Q: The target is the PTS system fructose-specific IIC component from Nocardioides, possibly just one domain of it.

Target sequence: MTSSPAPFTTADLVTLDHPGGQDARDVVASLAARLTDAGRVSDAEAFVEAVMVREALESTVLPGGLALPHARSAAVDTLSVAVARLAAPVSFHDDKPDVDVVLLIAAPEEDPSSYLALLAKIAGACVRTSFRTELRGAGSADEAAGLVTGAIGRI

Starting nanobody, numbered sequentially along the chain: QVQLQESGGGLVQAGDSLRLSCAASGRDLEDFAMGWFRQAPGKEREFVAASLFIALYADSVKGRFTISRNNAKNTVYLQMNSLKPEDTAVYYCVAGDNDKLLNILDEKYYSYWGQGTQVTVSS

A: All structures and changes in binding here come from computation, not measurement.

Q: The first design combines Ala55→Arg and Tyr57→Phe in the binder's CDR2 with Asp99→Ala in CDR3. The original residues only graze the target: Ala55 at Glu58, Tyr57 at Leu116, and Asp99 around Val127 to Thr129. How does it fare?

A: It ranks far lower, so the starting nanobody remains the working design. No reliable binding pose emerges, which leaves no contacts to explain the drop and no way to single out a replacement.

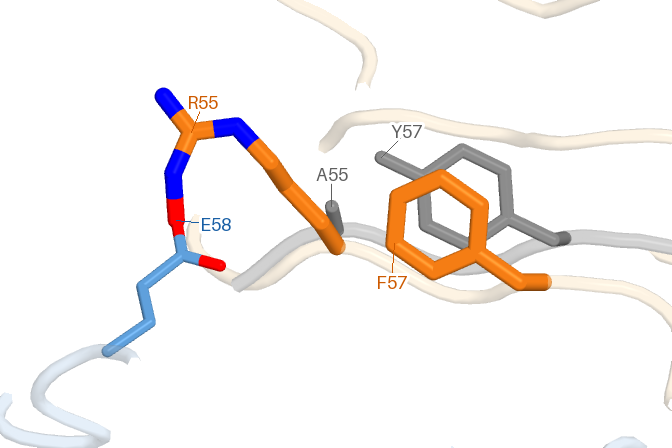
Ala55→Arg and Tyr57→Phe with target Glu58; close-ups show old side chains in gray, new ones in orange and target residues in blue. Throughout, dashed lines are the polar contacts of just the one model drawn; a bond that most other predictions lack is treated as absent in the text.

Q: What about Ala55→Thr alone, at that faint contact with the target's Glu58?

A: It is predicted to improve binding greatly, and this becomes the working design. Thr55 packs against Glu58 and hydrogen-bonds to it, including through the backbone. Threonine offers a hydroxyl with little extra bulk, which probably suits this acidic target loop.

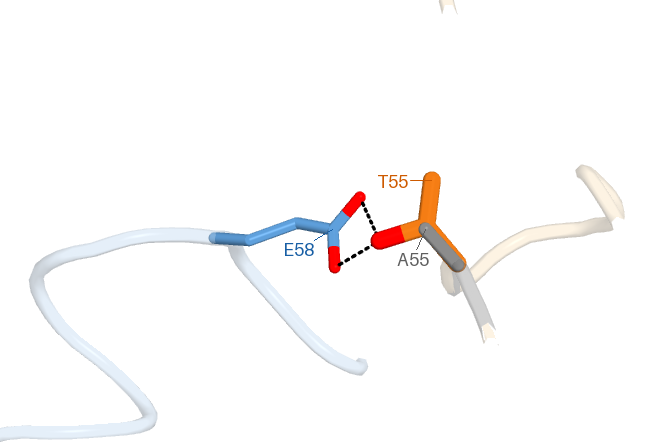
Ala55→Thr with target Glu58.

Q: In CDR3, Asn103 rests against the target's Lys121. What does Asn103→Asp do?

A: It is expected to enhance affinity and is carried forward. Asp103 rests on the same lysine. Since the side chain's shape hardly changes, the likely gain is a negative charge beside a positive one.

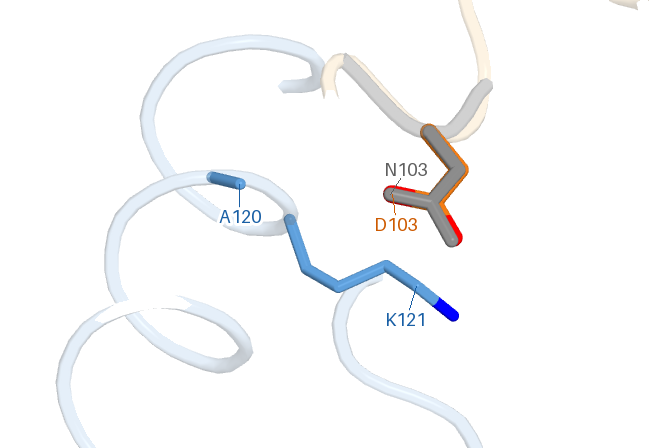
Asn103→Asp with target Ala120 and Lys121.

Q: Next come Asn98→Tyr, Leu102→Phe and Ile104→Val. On the target, Asn98 touches Val127, Leu102 touches Arg128, and Ile104 lies across Ala120, Ala123 and Gly124. What is the result?

A: The design ranks higher, and all three are kept. Tyr98 and Phe102 retain their predecessors' partners, while Val104 packs on Ala120 and forms a backbone-to-backbone hydrogen bond with it. The binder's Leu101 gains contact with target Gly124 and Val127, though its Ile54 leaves target Ala123. CDR3 may sit more snugly on the helix, but the credit cannot be divided.

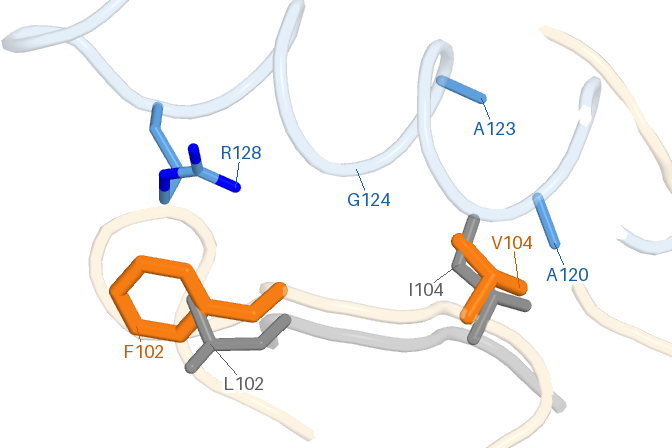
Ile104→Val and Leu102→Phe with target Ala120, Ala123, Gly124 and Arg128.

Q: Phe53 in CDR2 nestles among the target's Thr60, Leu62, Leu68, Ala123, Cys126 and Val127. How does Phe53→Leu compare?

A: The predicted effect is strongly negative, so Phe53 stays. Leucine keeps Leu62 and Val127 and reaches target Pro63, but loses the rest of the pocket. The hydrogen bonds that the working design's Asp99 makes to target Thr129 also disappear. Leucine is hydrophobic too, so the ring's size and shape probably matter.

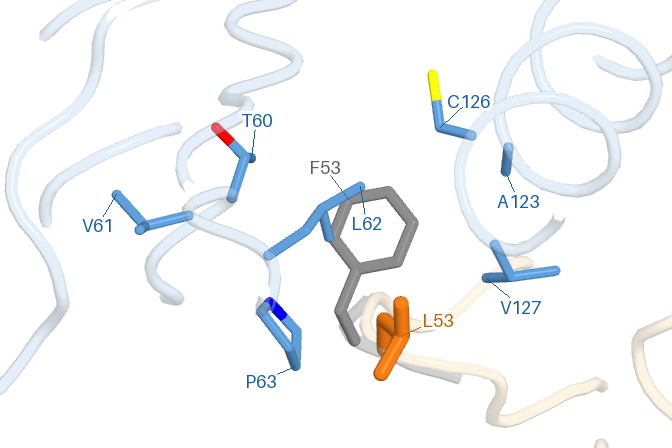
Phe53→Leu with target Thr60, Leu62, Pro63, Ala123, Cys126 and Val127.

Q: Consider Tyr98→Asn, Asp99→Asn and Leu105→Glu together. Tyr98 packs on the target's Val127, Asp99 bonds to Thr129, and Leu105 covers Leu116 and Ala120. What happens?

A: They are expected to reduce affinity sharply and are dropped. The nanobody adopts a different pose, in which Asn98 and Glu105 have no stable partner and Asn99 merely brushes target Pro97. Putting a charge on the hydrophobic patch under position 105 is a plausible cause, though it is not tested alone.

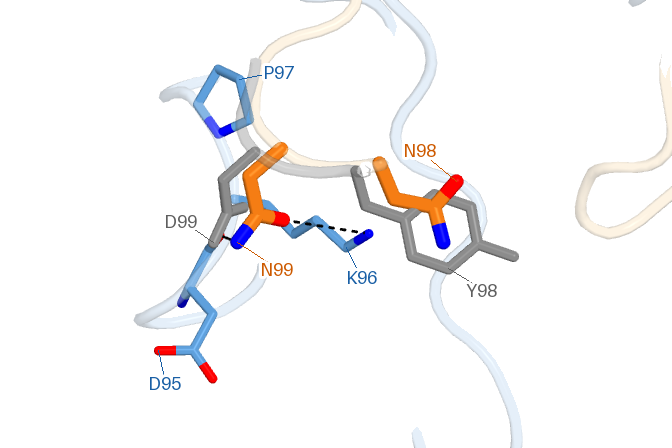
Asp99→Asn and Tyr98→Asn, with the old binder laid onto the new pose near target Asp95, Lys96 and Pro97.

Q: And Tyr57→Arg, Tyr98→His and Phe102→Val? Tyr57 skims the target's Leu116, while Tyr98 and Phe102 lean on Val127 and Arg128, respectively.

A: The ranking is about level, and the working design stands. Arg57 still skims Leu116 and His98 holds Val127, but Val102 makes only glancing contacts. The working design's salt bridge from Asp103 to target Lys121 is lost, and binder Lys62 lies near the like-charged target Arg72. The contacts don't explain why this costs so little.

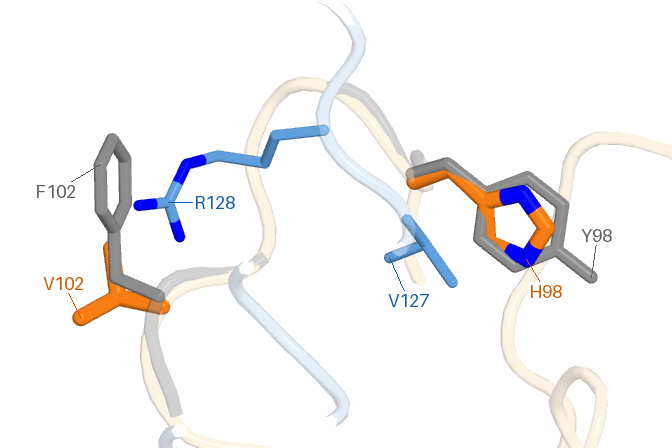
Phe102→Val and Tyr98→His with target Val127 and Arg128.

Q: The binder's Ala58 is just within reach of target Leu116. Does Ala58→Thr change anything?

A: The predicted effect is essentially neutral, and alanine is retained. Threonine touches Leu116 just as lightly, apparently finding no partner for its hydroxyl.

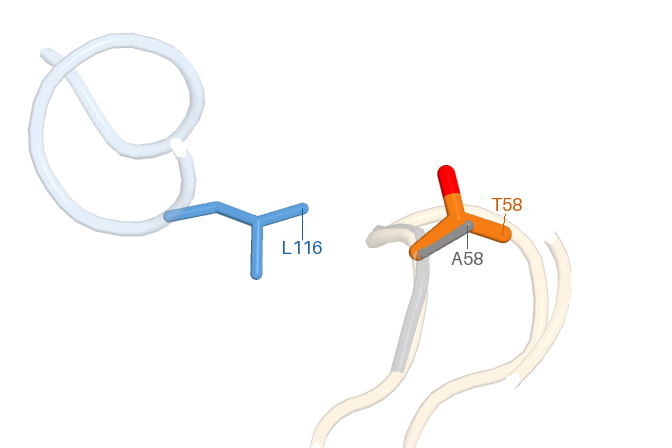
Ala58→Thr with target Leu116.

Q: Val104 sits on the target's Ala120, backbone bonded to backbone. What follows from Val104→Phe?

A: It is predicted to impair binding severely, so valine stays. Phe104 packs on target Gly124 instead, and the backbone bond is gone. The binder's Leu52 and Leu56 also lose target Val127 and Leu116, respectively. This helix face of alanines and glycine accommodates valine or isoleucine, but a ring probably wedges the surfaces apart.

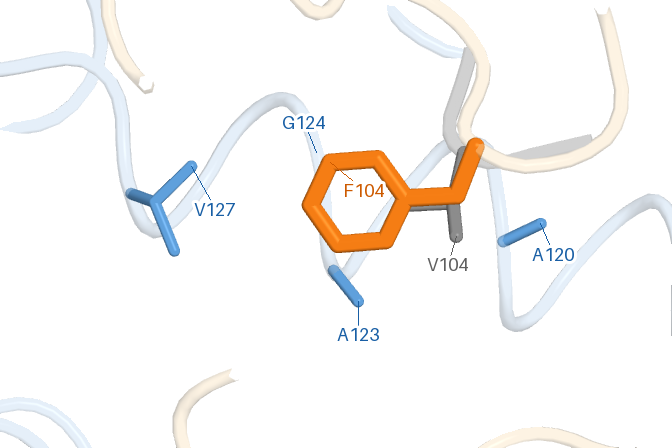
Val104→Phe with target Ala120, Ala123, Gly124 and Val127.

Q: Suppose Val104→Phe comes with Leu52→Phe and Thr55→Phe. Besides Val104's hold on Ala120, Leu52 meets the target's Val127 and Thr55 bonds to Glu58. Where does that rank?

A: Far lower than the working design, which is unchanged. The prediction settles on no dependable pose. Phe104 is already costly alone, and Phe55 lacks threonine's hydroxyl, but the separate effects at 52 and 55 are unknown.

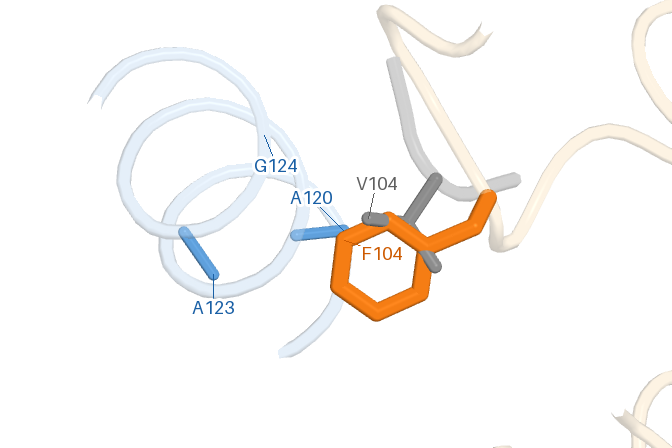
Val104→Phe with target Ala120, Ala123 and Gly124.

Q: Back in the target pocket lined by Leu62, Leu68 and Cys126, what does Phe53→Ala do?

A: A large reduction in affinity is expected, and it is not adopted. Alanine reaches only Leu62, and binder Leu101 slips off target Gly124 and Val127. As with leucine, a smaller side chain seems to leave the pocket underfilled and unsettle CDR3 as well.

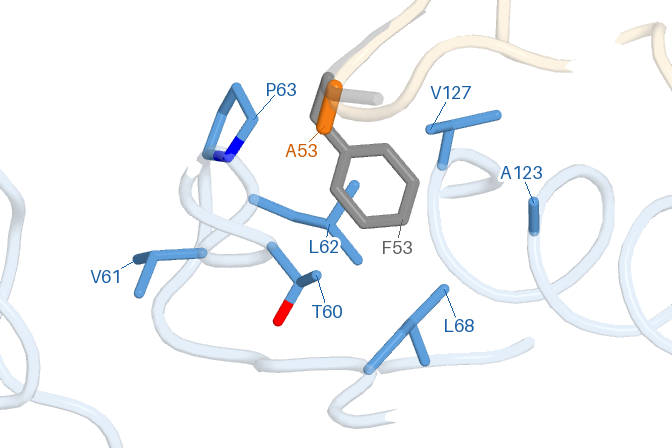
Phe53→Ala with target Thr60, Leu62, Pro63, Leu68, Ala123 and Val127.

Q: Asp103 packs against the target's Lys121 and forms a salt bridge with it. What about Asp103→Gln?

A: The design ranks much lower, so aspartate remains. Glutamine still touches Lys121, but without the salt bridge. Contacts shift elsewhere too: binder Phe53 loses target Thr60 and Leu68, while binder Asp59 pairs with target Arg72. Both neutral amides, Asn and Gln, trail aspartate, suggesting that charge helps here; glutamine's length may add to the cost.

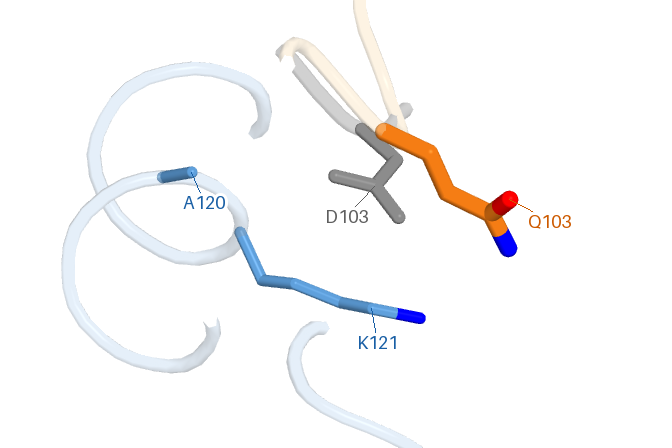
Asp103→Gln with target Ala120 and Lys121.

Q: Now take Leu52→Gly, Leu101→Met and Phe102→Met. Leu52 contacts the target's Val127, Leu101 packs on Gly124 and Val127 with a backbone hydrogen bond to Arg128, and Phe102 lies against Arg128. What is predicted?

A: A strongly negative effect, and none is kept. There is no trustworthy pose to inspect. Removing a side chain and introducing flexible methionines might loosen the packing around Val127, but no individual cause can be identified.

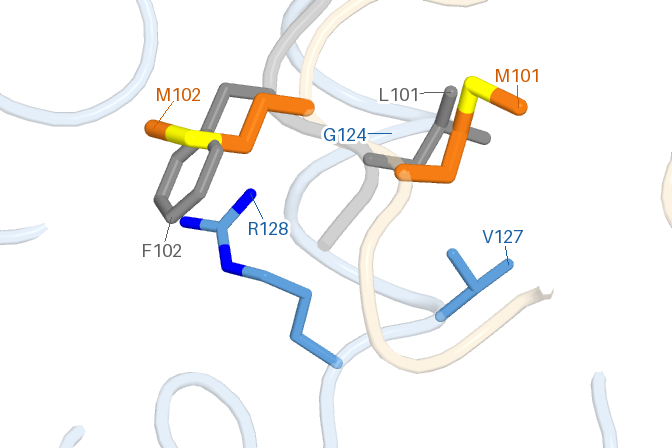
Leu101→Met and Phe102→Met with target Gly124, Val127 and Arg128.

Q: The binder's Asp59 lightly contacts target Pro112, Ser113 and Leu116. How does Asp59→Phe fare?

A: Predicted binding is about the same, and Asp59 stays. The ring does pack on Pro112, but an added contact at the rim of the interface seems to bring little net benefit.

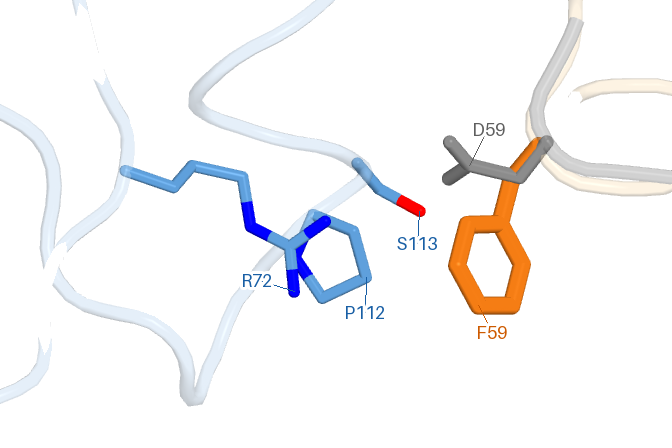
Asp59→Phe with target Arg72, Pro112 and Ser113.

Q: Leu56 in CDR2 covers the target's Leu116, Leu119 and Ala120. What is the effect of Leu56→Pro?

A: It is predicted to impair binding heavily and is set aside. No convincing pose is found. Proline has less reach, lacks a backbone NH and restricts the chain, so it may both uncover this patch and distort CDR2.

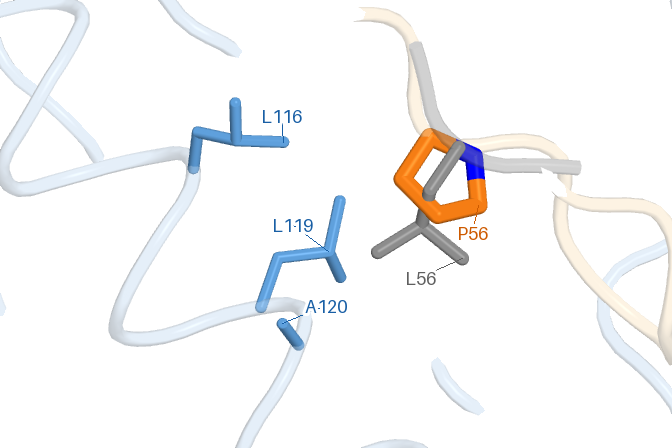
Leu56→Pro with target Leu116, Leu119 and Ala120.

Q: Which design is best overall?

A: The one carrying Ala55→Thr, Asn98→Tyr, Leu102→Phe, Asn103→Asp and Ile104→Val. It ranks far higher than the start, and its interface is predicted with confidence.

Final sequence: QVQLQESGGGLVQAGDSLRLSCAASGRDLEDFAMGWFRQAPGKEREFVAASLFITLYADSVKGRFTISRNNAKNTVYLQMNSLKPEDTAVYYCVAGDYDKLFDVLDEKYYSYWGQGTQVTVSS

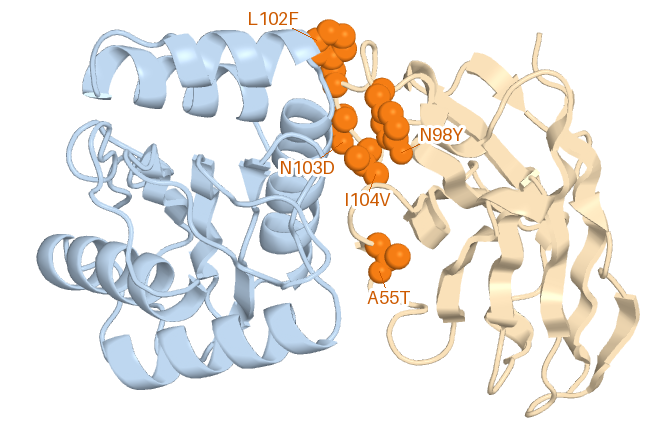
The final complex, with the target in pale blue, the binder in pale orange and side chains that differ from the start as orange spheres.

Q: What does this target want from a binder?

A: The predictions favor a close hydrophobic fit along the target helix from Leu116 to Val127, supported by well-placed polar groups. Single replacements give the clearest preferences: Phe53 filling the pocket beside target Leu62, a small hydroxyl-bearing Thr55 at target Glu58, a negative Asp103 at target Lys121, and leucine rather than proline at 56. Position 104 favors a compact aliphatic side chain against target Ala120.

The binder's Leu52, Ile54, Leu101 and Leu105 extend the modelled hydrophobic surface, and Asp99 bonds to target Thr129, though none is tested alone. Binder positions 57 to 59 appear more tolerant, as do 98 and 102, where His and Val rank about level in one combination.

The predictions argue against shrinking Phe53, neutralizing Asp103, placing proline at 56 or putting a bulky ring at 104, and, less certainly, against a charge at 105.